A glutamate near the end of the target's last strand stands out in this site, with all three heavy-chain binding loops of the starting antibody Fv converging on it. The target is a barstar family protein from the Terrabacteria group. Its strands mostly face the heavy chain, and its helices face the light chain.

Target sequence: MEIKIRYSDVQDRKSFMIWVKKGFGWDVNNLDALADCLSEGEMEYYFYLEQADLAKMSIGSFSYCFLKMLVFLVSEEQRFHLELI

Starting Fv: VH: DVQLQESGPSLVKPSQTLSLTCSVTGDSNTRERWSWIRKFPGNRLEYMGYVHYNIPNYYNPSLKSRISITRDTSKNQYYLDLNSVTTEDTATYYCANQNRGYWGQGTLVTVSA VL: DIVLTQSPATLSVTPGNSVSLSCRASQSVGVFIHWYQQKSHESPRLLIKYADYRVSGIPSRFSGSGSGTDFTLSINSVETEDFGMYFCQQTYSPGNTFGGGTKLEIK

Every structure and verdict on binding here comes from computation, not experiment. Binder residues are labelled heavy or light and numbered sequentially along each chain; unlabelled residues belong to the target. Each design modifies the baseline, the best sequence so far.

## Design 1: Both third loops

Heavy Asn99Lys/heavy Arg100Asn/light Ser93Thr likely makes a far poorer binder than the baseline. Originally, heavy Asn99 hydrogen-bonds to Glu83, the central glutamate, heavy Arg100 holds the Gln78 backbone, and light Ser93 grazes Gln51. No reliable complex emerges, so the loss cannot be assigned to one change.

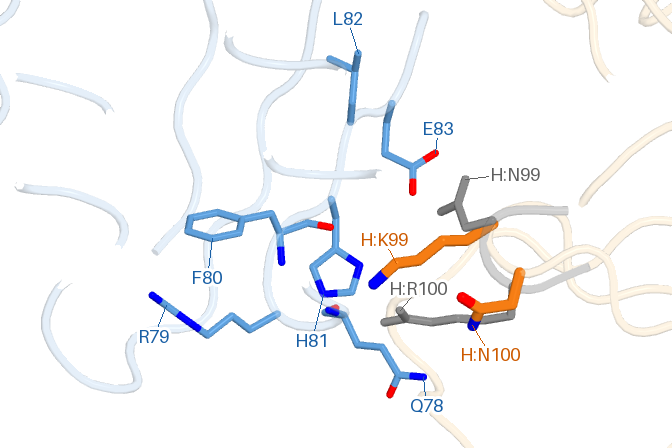
Heavy Asn99Lys/Arg100Asn overlaid on the baseline pose near Gln78 and Glu83, with old side chains gray, new ones orange and the target blue. These views use one predicted model apiece and draw its polar contacts as dashes; the text goes by what most predictions agree on, which may be fewer bonds.

## Design 2: Two tyrosines and a lysine

With heavy Tyr53His/light Lys49Asp/light Tyr53Arg, the Fv is predicted to bind much more weakly, and its placement is uncertain. Heavy Tyr53 normally hydrogen-bonds to Glu2 and Tyr48, while light Tyr53 lies against Phe72 and Ser75, beside the framework's light Lys49. Disturbing both sides of the interface may be too much.

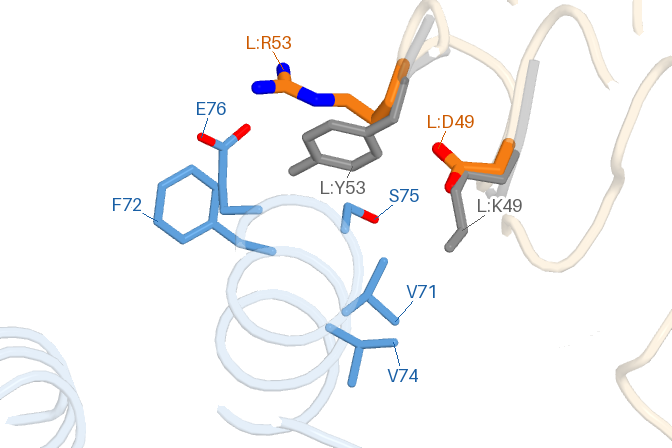
Light Tyr53Arg/Lys49Asp overlaid on the baseline pose near Phe72 and Ser75.

## Design 3: Three new rings

Following heavy Arg100His/light Tyr53Trp/light Pro94Phe, the modelled complex is far less stable. Histidine lacks the reach that heavy Arg100 uses at Gln78, and the light-chain changes add bulk near Phe72 and Gln51. Without a dependable pose, either explanation is conjecture.

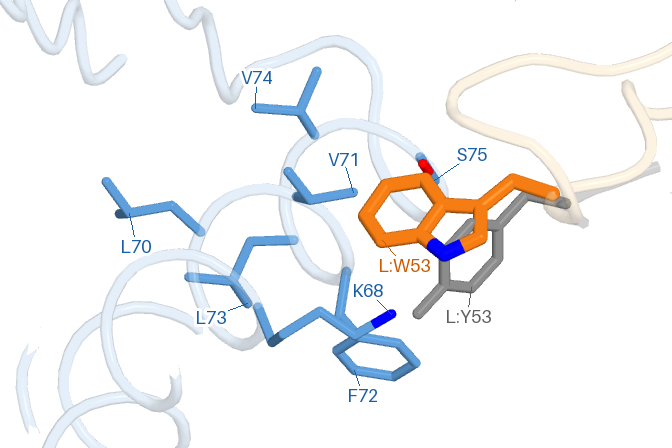
Light Tyr53Trp overlaid on the baseline pose near Val71, Phe72 and Ser75.

## Design 4: Two glutamates and a glycine

Heavy Tyr53Glu/heavy Ile55Glu/heavy Arg100Gly probably gives a much poorer binder, with no settled pose. Heavy Ile55 had rested on Tyr48, Glu83 and Ile85. The new acids would face Glu2 and Glu83, making repulsion plausible, while glycine removes the side chain that meets Gln78.

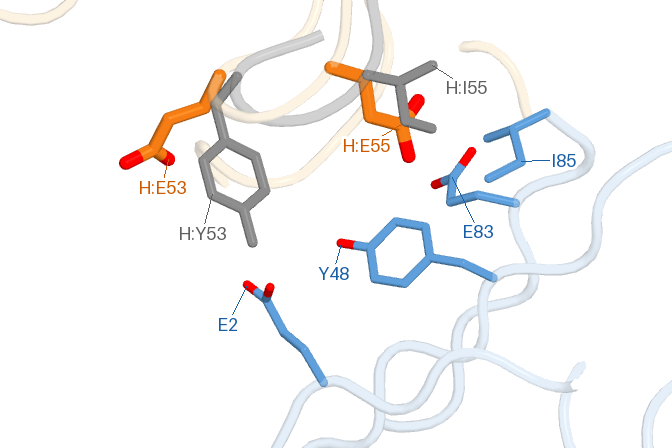
Heavy Ile55Glu/Tyr53Glu overlaid on the baseline pose near Glu2, Tyr48 and Glu83.

## Design 5: Heavy position 99

Heavy Asn99Lys alone is predicted to weaken binding greatly. The asparagine hydrogen-bonds to Glu83, and although lysine seems a natural partner for an acid, no convincing complex forms. Perhaps the longer side chain fits poorly among its present neighbours, which include heavy Arg33, already paired with Glu83.

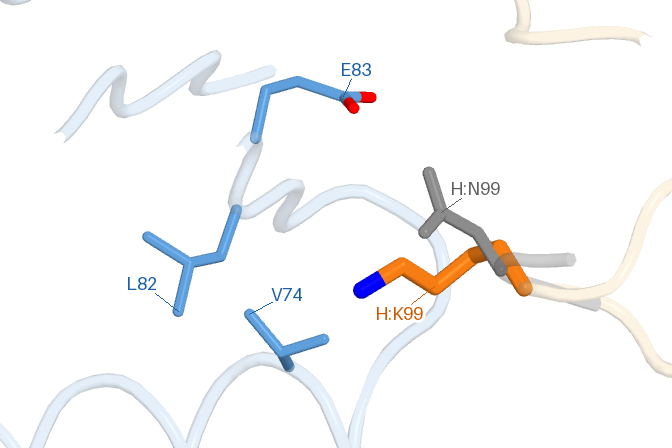
Heavy Asn99Lys overlaid on the baseline pose near Leu82 and Glu83.

## Design 6: Heavy loop 2 and light loop 3

After heavy Asn54Arg/light Ser93Thr/light Pro94Leu, the computed complex is more stable. Heavy Arg54 replaces a hydrogen bond to Glu2 with a salt bridge and packing. Light Leu94 settles against Gln51 and Ile85, where proline only brushed Gln51, and light Thr93 remains peripheral. Elsewhere, heavy Glu32 gains a hydrogen bond to His81 and heavy His52 loses its packing on Tyr48.

Charge pairing and added nonpolar contact could both contribute. All three changes enter the baseline.

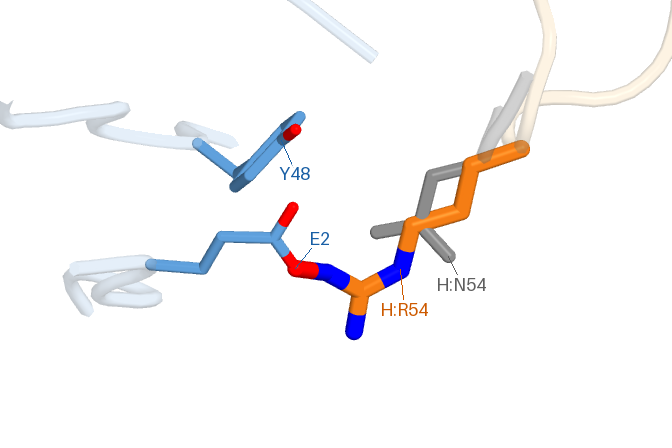
Heavy Asn54Arg beside Glu2 and Tyr48.

## Design 7: Shorter side chains

Heavy Glu32Gly/heavy Arg54Gly/light Thr93Ser likely yields a far poorer binder, which cannot be placed reliably. The glycines remove the side chains engaging His81 and Glu2 and may loosen both loops. Light position 93 had made little contact.

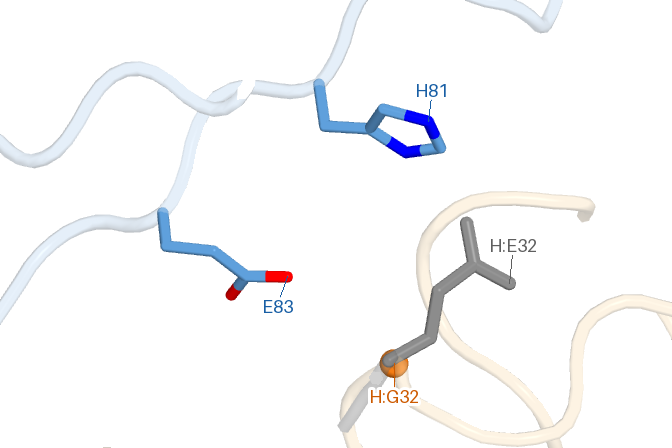
Heavy Glu32Gly overlaid on the baseline pose near His81 and Glu83.

## Design 8: Around the rim

With heavy Asn29Leu/light Val31Ala/light Lys49Arg, expected binding is much weaker. Leucine cannot reproduce heavy Asn29's side-chain polarity at Tyr46, alanine offers Lys68 less surface than light Val31, and arginine enlarges the group touching Ser75. No trustworthy pose separates these effects.

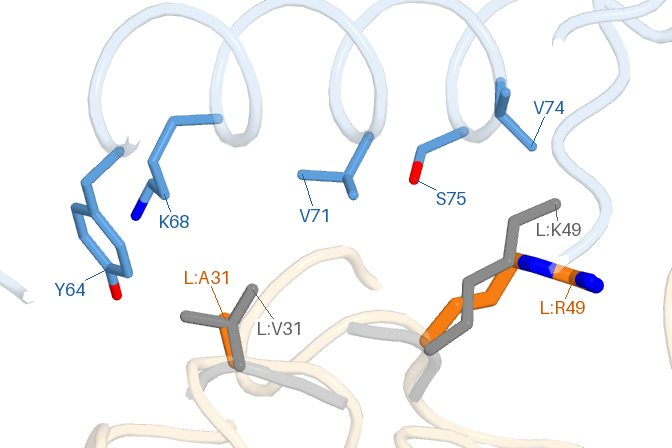
Light Val31Ala/Lys49Arg overlaid on the baseline pose near Lys68 and Ser75.

## Design 9: Along the helix

Following light Val31Gln/light Lys49Trp/light Tyr53Trp, the predicted complex is far less stable and has no well-defined arrangement. The original residues cover Lys68, Phe72 and Ser75 along one helix. Two neighbouring tryptophans may crowd this surface, although the glutamine could also matter.

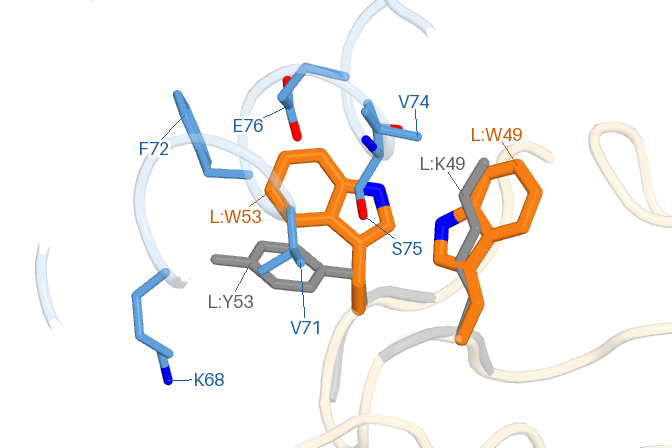
Light Tyr53Trp/Lys49Trp overlaid on the baseline pose near Phe72 and Ser75.

## Design 10: Heavy position 53

Heavy Tyr53Asn likely makes a much poorer binder, again without a credible pose. The tyrosine hydrogen-bonds to Glu2. Asparagine can also donate a hydrogen bond, so the result suggests that the ring's reach or shape matters, consistent with the designs containing histidine and glutamate here.

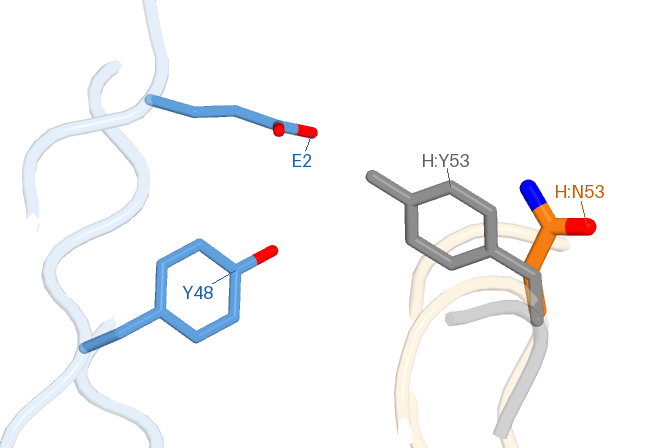
Heavy Tyr53Asn overlaid on the baseline pose near Glu2 and Tyr48.

## Design 11: Light position 30

With light Gly30Leu, the Fv is predicted to bind much more strongly. Glycine scarcely reaches Tyr64, whereas leucine nestles against Leu54, Ile59 and Tyr64. Light Val31 also gains contact with Tyr64, and heavy Ile55 with Glu83, while light Leu94 eases away from Ile85.

This single change apparently buries a hydrophobic patch that glycine left uncovered. It joins the baseline.

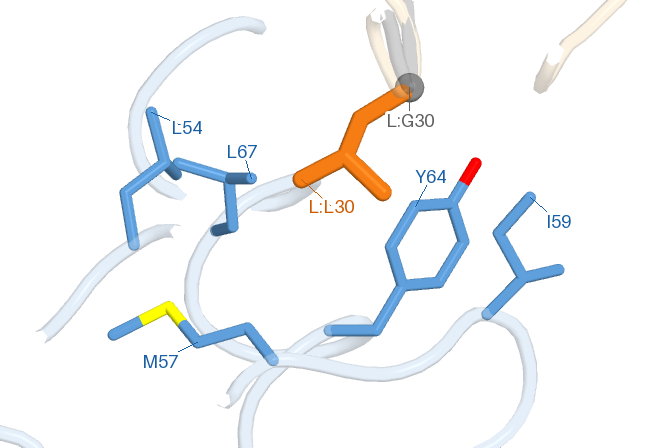
Light Gly30Leu among Leu54, Ile59 and Tyr64.

## Design 12: All three light loops

After light Leu30Ile/light Tyr53Trp/light Leu94Ala, the modelled complex is far less stable. Light Ile30 keeps only Leu54, and light Ala94 loses an already faint contact. Light Trp53 retains Phe72 and Ser75 and adds Glu76, but light Val31 releases Tyr64 and Lys68, and light Phe32 releases Leu82. Thinner packing around the first light loop may outweigh the gains.

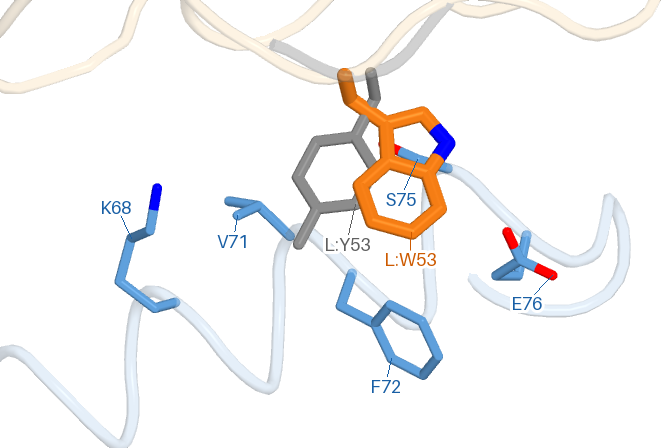
Light Tyr53Trp beside Phe72, Ser75 and Glu76.

## Design 13: Two lysines and a glutamate

Heavy Arg33Lys/heavy Asn99Lys/light Asp52Glu likely gives a better binder. Heavy Lys33 preserves the Glu83 salt bridge and the hydrogen bond to the Leu84 backbone, and adds packing on Glu83. Heavy Lys99 leaves Glu83 to bond with the Phe80 backbone and lie against His81, which heavy Glu32 also contacts. Light Glu52 just reaches Lys68.

Heavy Asn99Lys was strongly unfavorable in design 5, so context matters. The slimmer heavy Lys33 may accommodate it, but other positions have changed too. All three changes are carried forward.

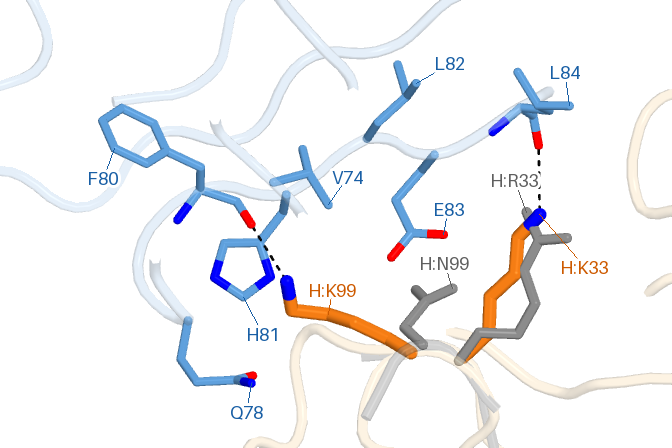
Heavy Asn99Lys/Arg33Lys near Phe80, His81, Glu83 and Leu84.

## Design 14: Exchanging polar and nonpolar groups

With heavy His52Tyr/light Val31Glu/light Tyr92Ile, predicted binding is weaker. Heavy Tyr52 gains a hydrogen bond to Glu83, and light Glu31 gains one to Tyr64. However, valine's packing on Lys68 disappears, light Ile92 only skims Leu54 where tyrosine rested on it, and heavy-chain contacts with Tyr46, Tyr48 and His81 are lost. The new bonds apparently do not repay these losses.

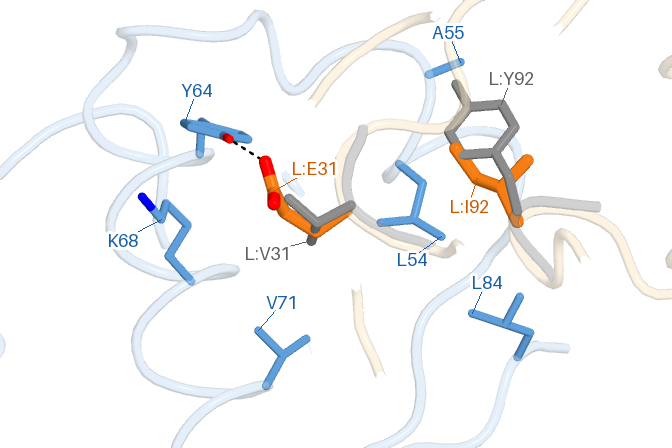
Light Val31Glu/Tyr92Ile near Leu54, Tyr64 and Lys68.

## Design 15: Light position 28

Following light Ser28Gly, the computed complex is about equally stable. Serine's marginal contact with Ile59 vanishes, as does heavy Arg54's packing on Tyr48. Neither seems essential, and the baseline keeps serine.

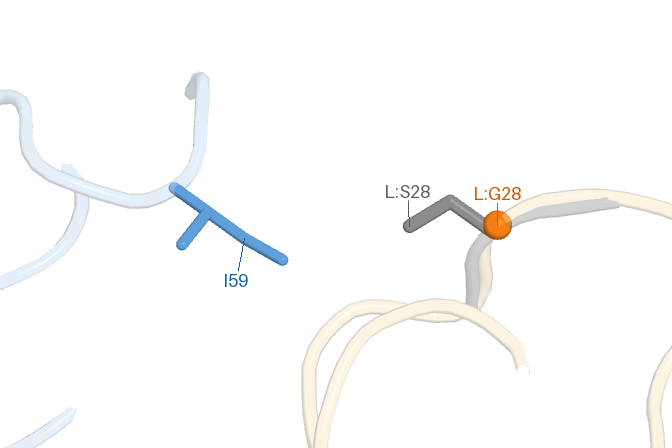
Light Ser28Gly near Ile59.

## Design 16: An isoleucine and two aromatics

Heavy Arg54Ile/light Phe32Tyr/light Leu94Phe likely makes a far poorer binder. Heavy Ile54 forfeits the Glu2 salt bridge. Light Phe32 had touched Leu54, Leu67, Leu82 and Leu84, but tyrosine keeps only the first two, perhaps because its hydroxyl suits this oily pocket poorly. Light Phe94 retains Leu84 and Ile85 but loses Gln51. Any of these losses could contribute.

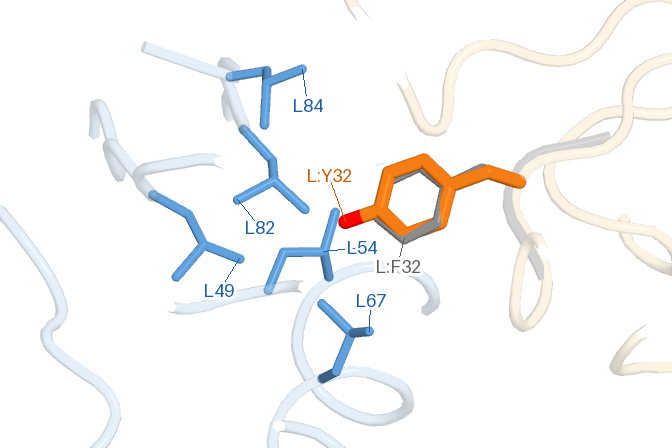
Light Phe32Tyr among Leu54, Leu67, Leu82 and Leu84.

## Design 17: Light positions 30, 53 and 92

With light Leu30Ile/light Tyr53Asn/light Tyr92Phe, the Fv is expected to bind more weakly. Light Ile30 trades Ile59 for Met57 and Leu67, so isoleucine can pack well here, and light Phe92 adds Ala55 to Leu54. Light Asn53 keeps Ser75 but gives up Val71 and Phe72, the clearest, though unproven, explanation for the decline.

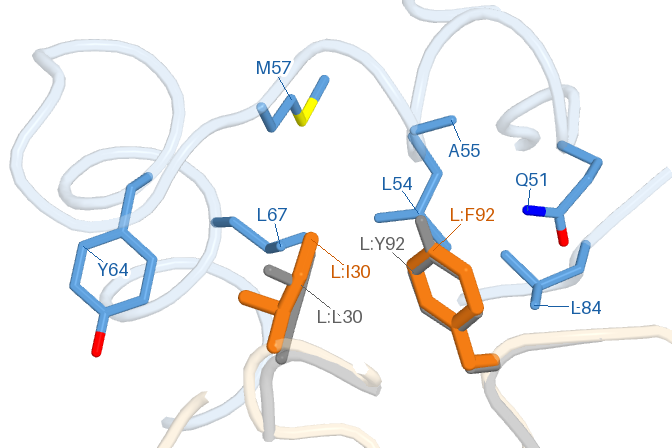
Light Leu30Ile/Tyr92Phe near Leu54, Ala55, Met57 and Tyr64.

## What the target wants

Design 13 is the best overall, with a confidently modelled interface and predicted binding far stronger than at the start. It carries heavy Arg33Lys/Asn54Arg/Asn99Lys and light Gly30Leu/Asp52Glu/Ser93Thr/Pro94Leu.

Final Fv: VH: DVQLQESGPSLVKPSQTLSLTCSVTGDSNTREKWSWIRKFPGNRLEYMGYVHYRIPNYYNPSLKSRISITRDTSKNQYYLDLNSVTTEDTATYYCANQKRGYWGQGTLVTVSA VL: DIVLTQSPATLSVTPGNSVSLSCRASQSVLVFIHWYQQKSHESPRLLIKYAEYRVSGIPSRFSGSGSGTDFTLSINSVETEDFGMYFCQQTYTLGNTFGGGTKLEIK

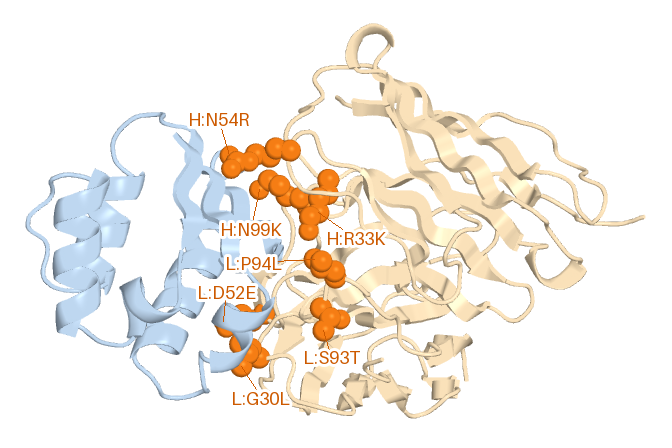
The final complex, with the target pale blue, the binder pale orange and side chains that differ from the start as orange spheres.

On the strands, the predictions favor positive charges and hydrogen-bond donors: heavy Arg31 and Arg54 at Glu2, heavy Lys33 at Glu83, and heavy Tyr53, whose replacement alone by asparagine is very costly. Heavy Arg100 holds nearby Gln78, while heavy Lys99 suits the Phe80 backbone only in the right surroundings.

Toward the helices, they favor hydrophobic coverage. Light Leu30 against Leu54, Ile59 and Tyr64 is the clearest single gain. It is accompanied by light Phe32 in the leucine pocket, aromatic light residues 53 and 92 on Phe72 and Leu54, and light Leu94 beside Leu84 and Ile85.

With less certainty, since these changes came in groups, the predictions argue against acids facing Glu2 and Glu83, glycines replacing heavy-chain contact residues, a hydroxyl in the leucine pocket, and hydrogen bonds gained at the expense of packing.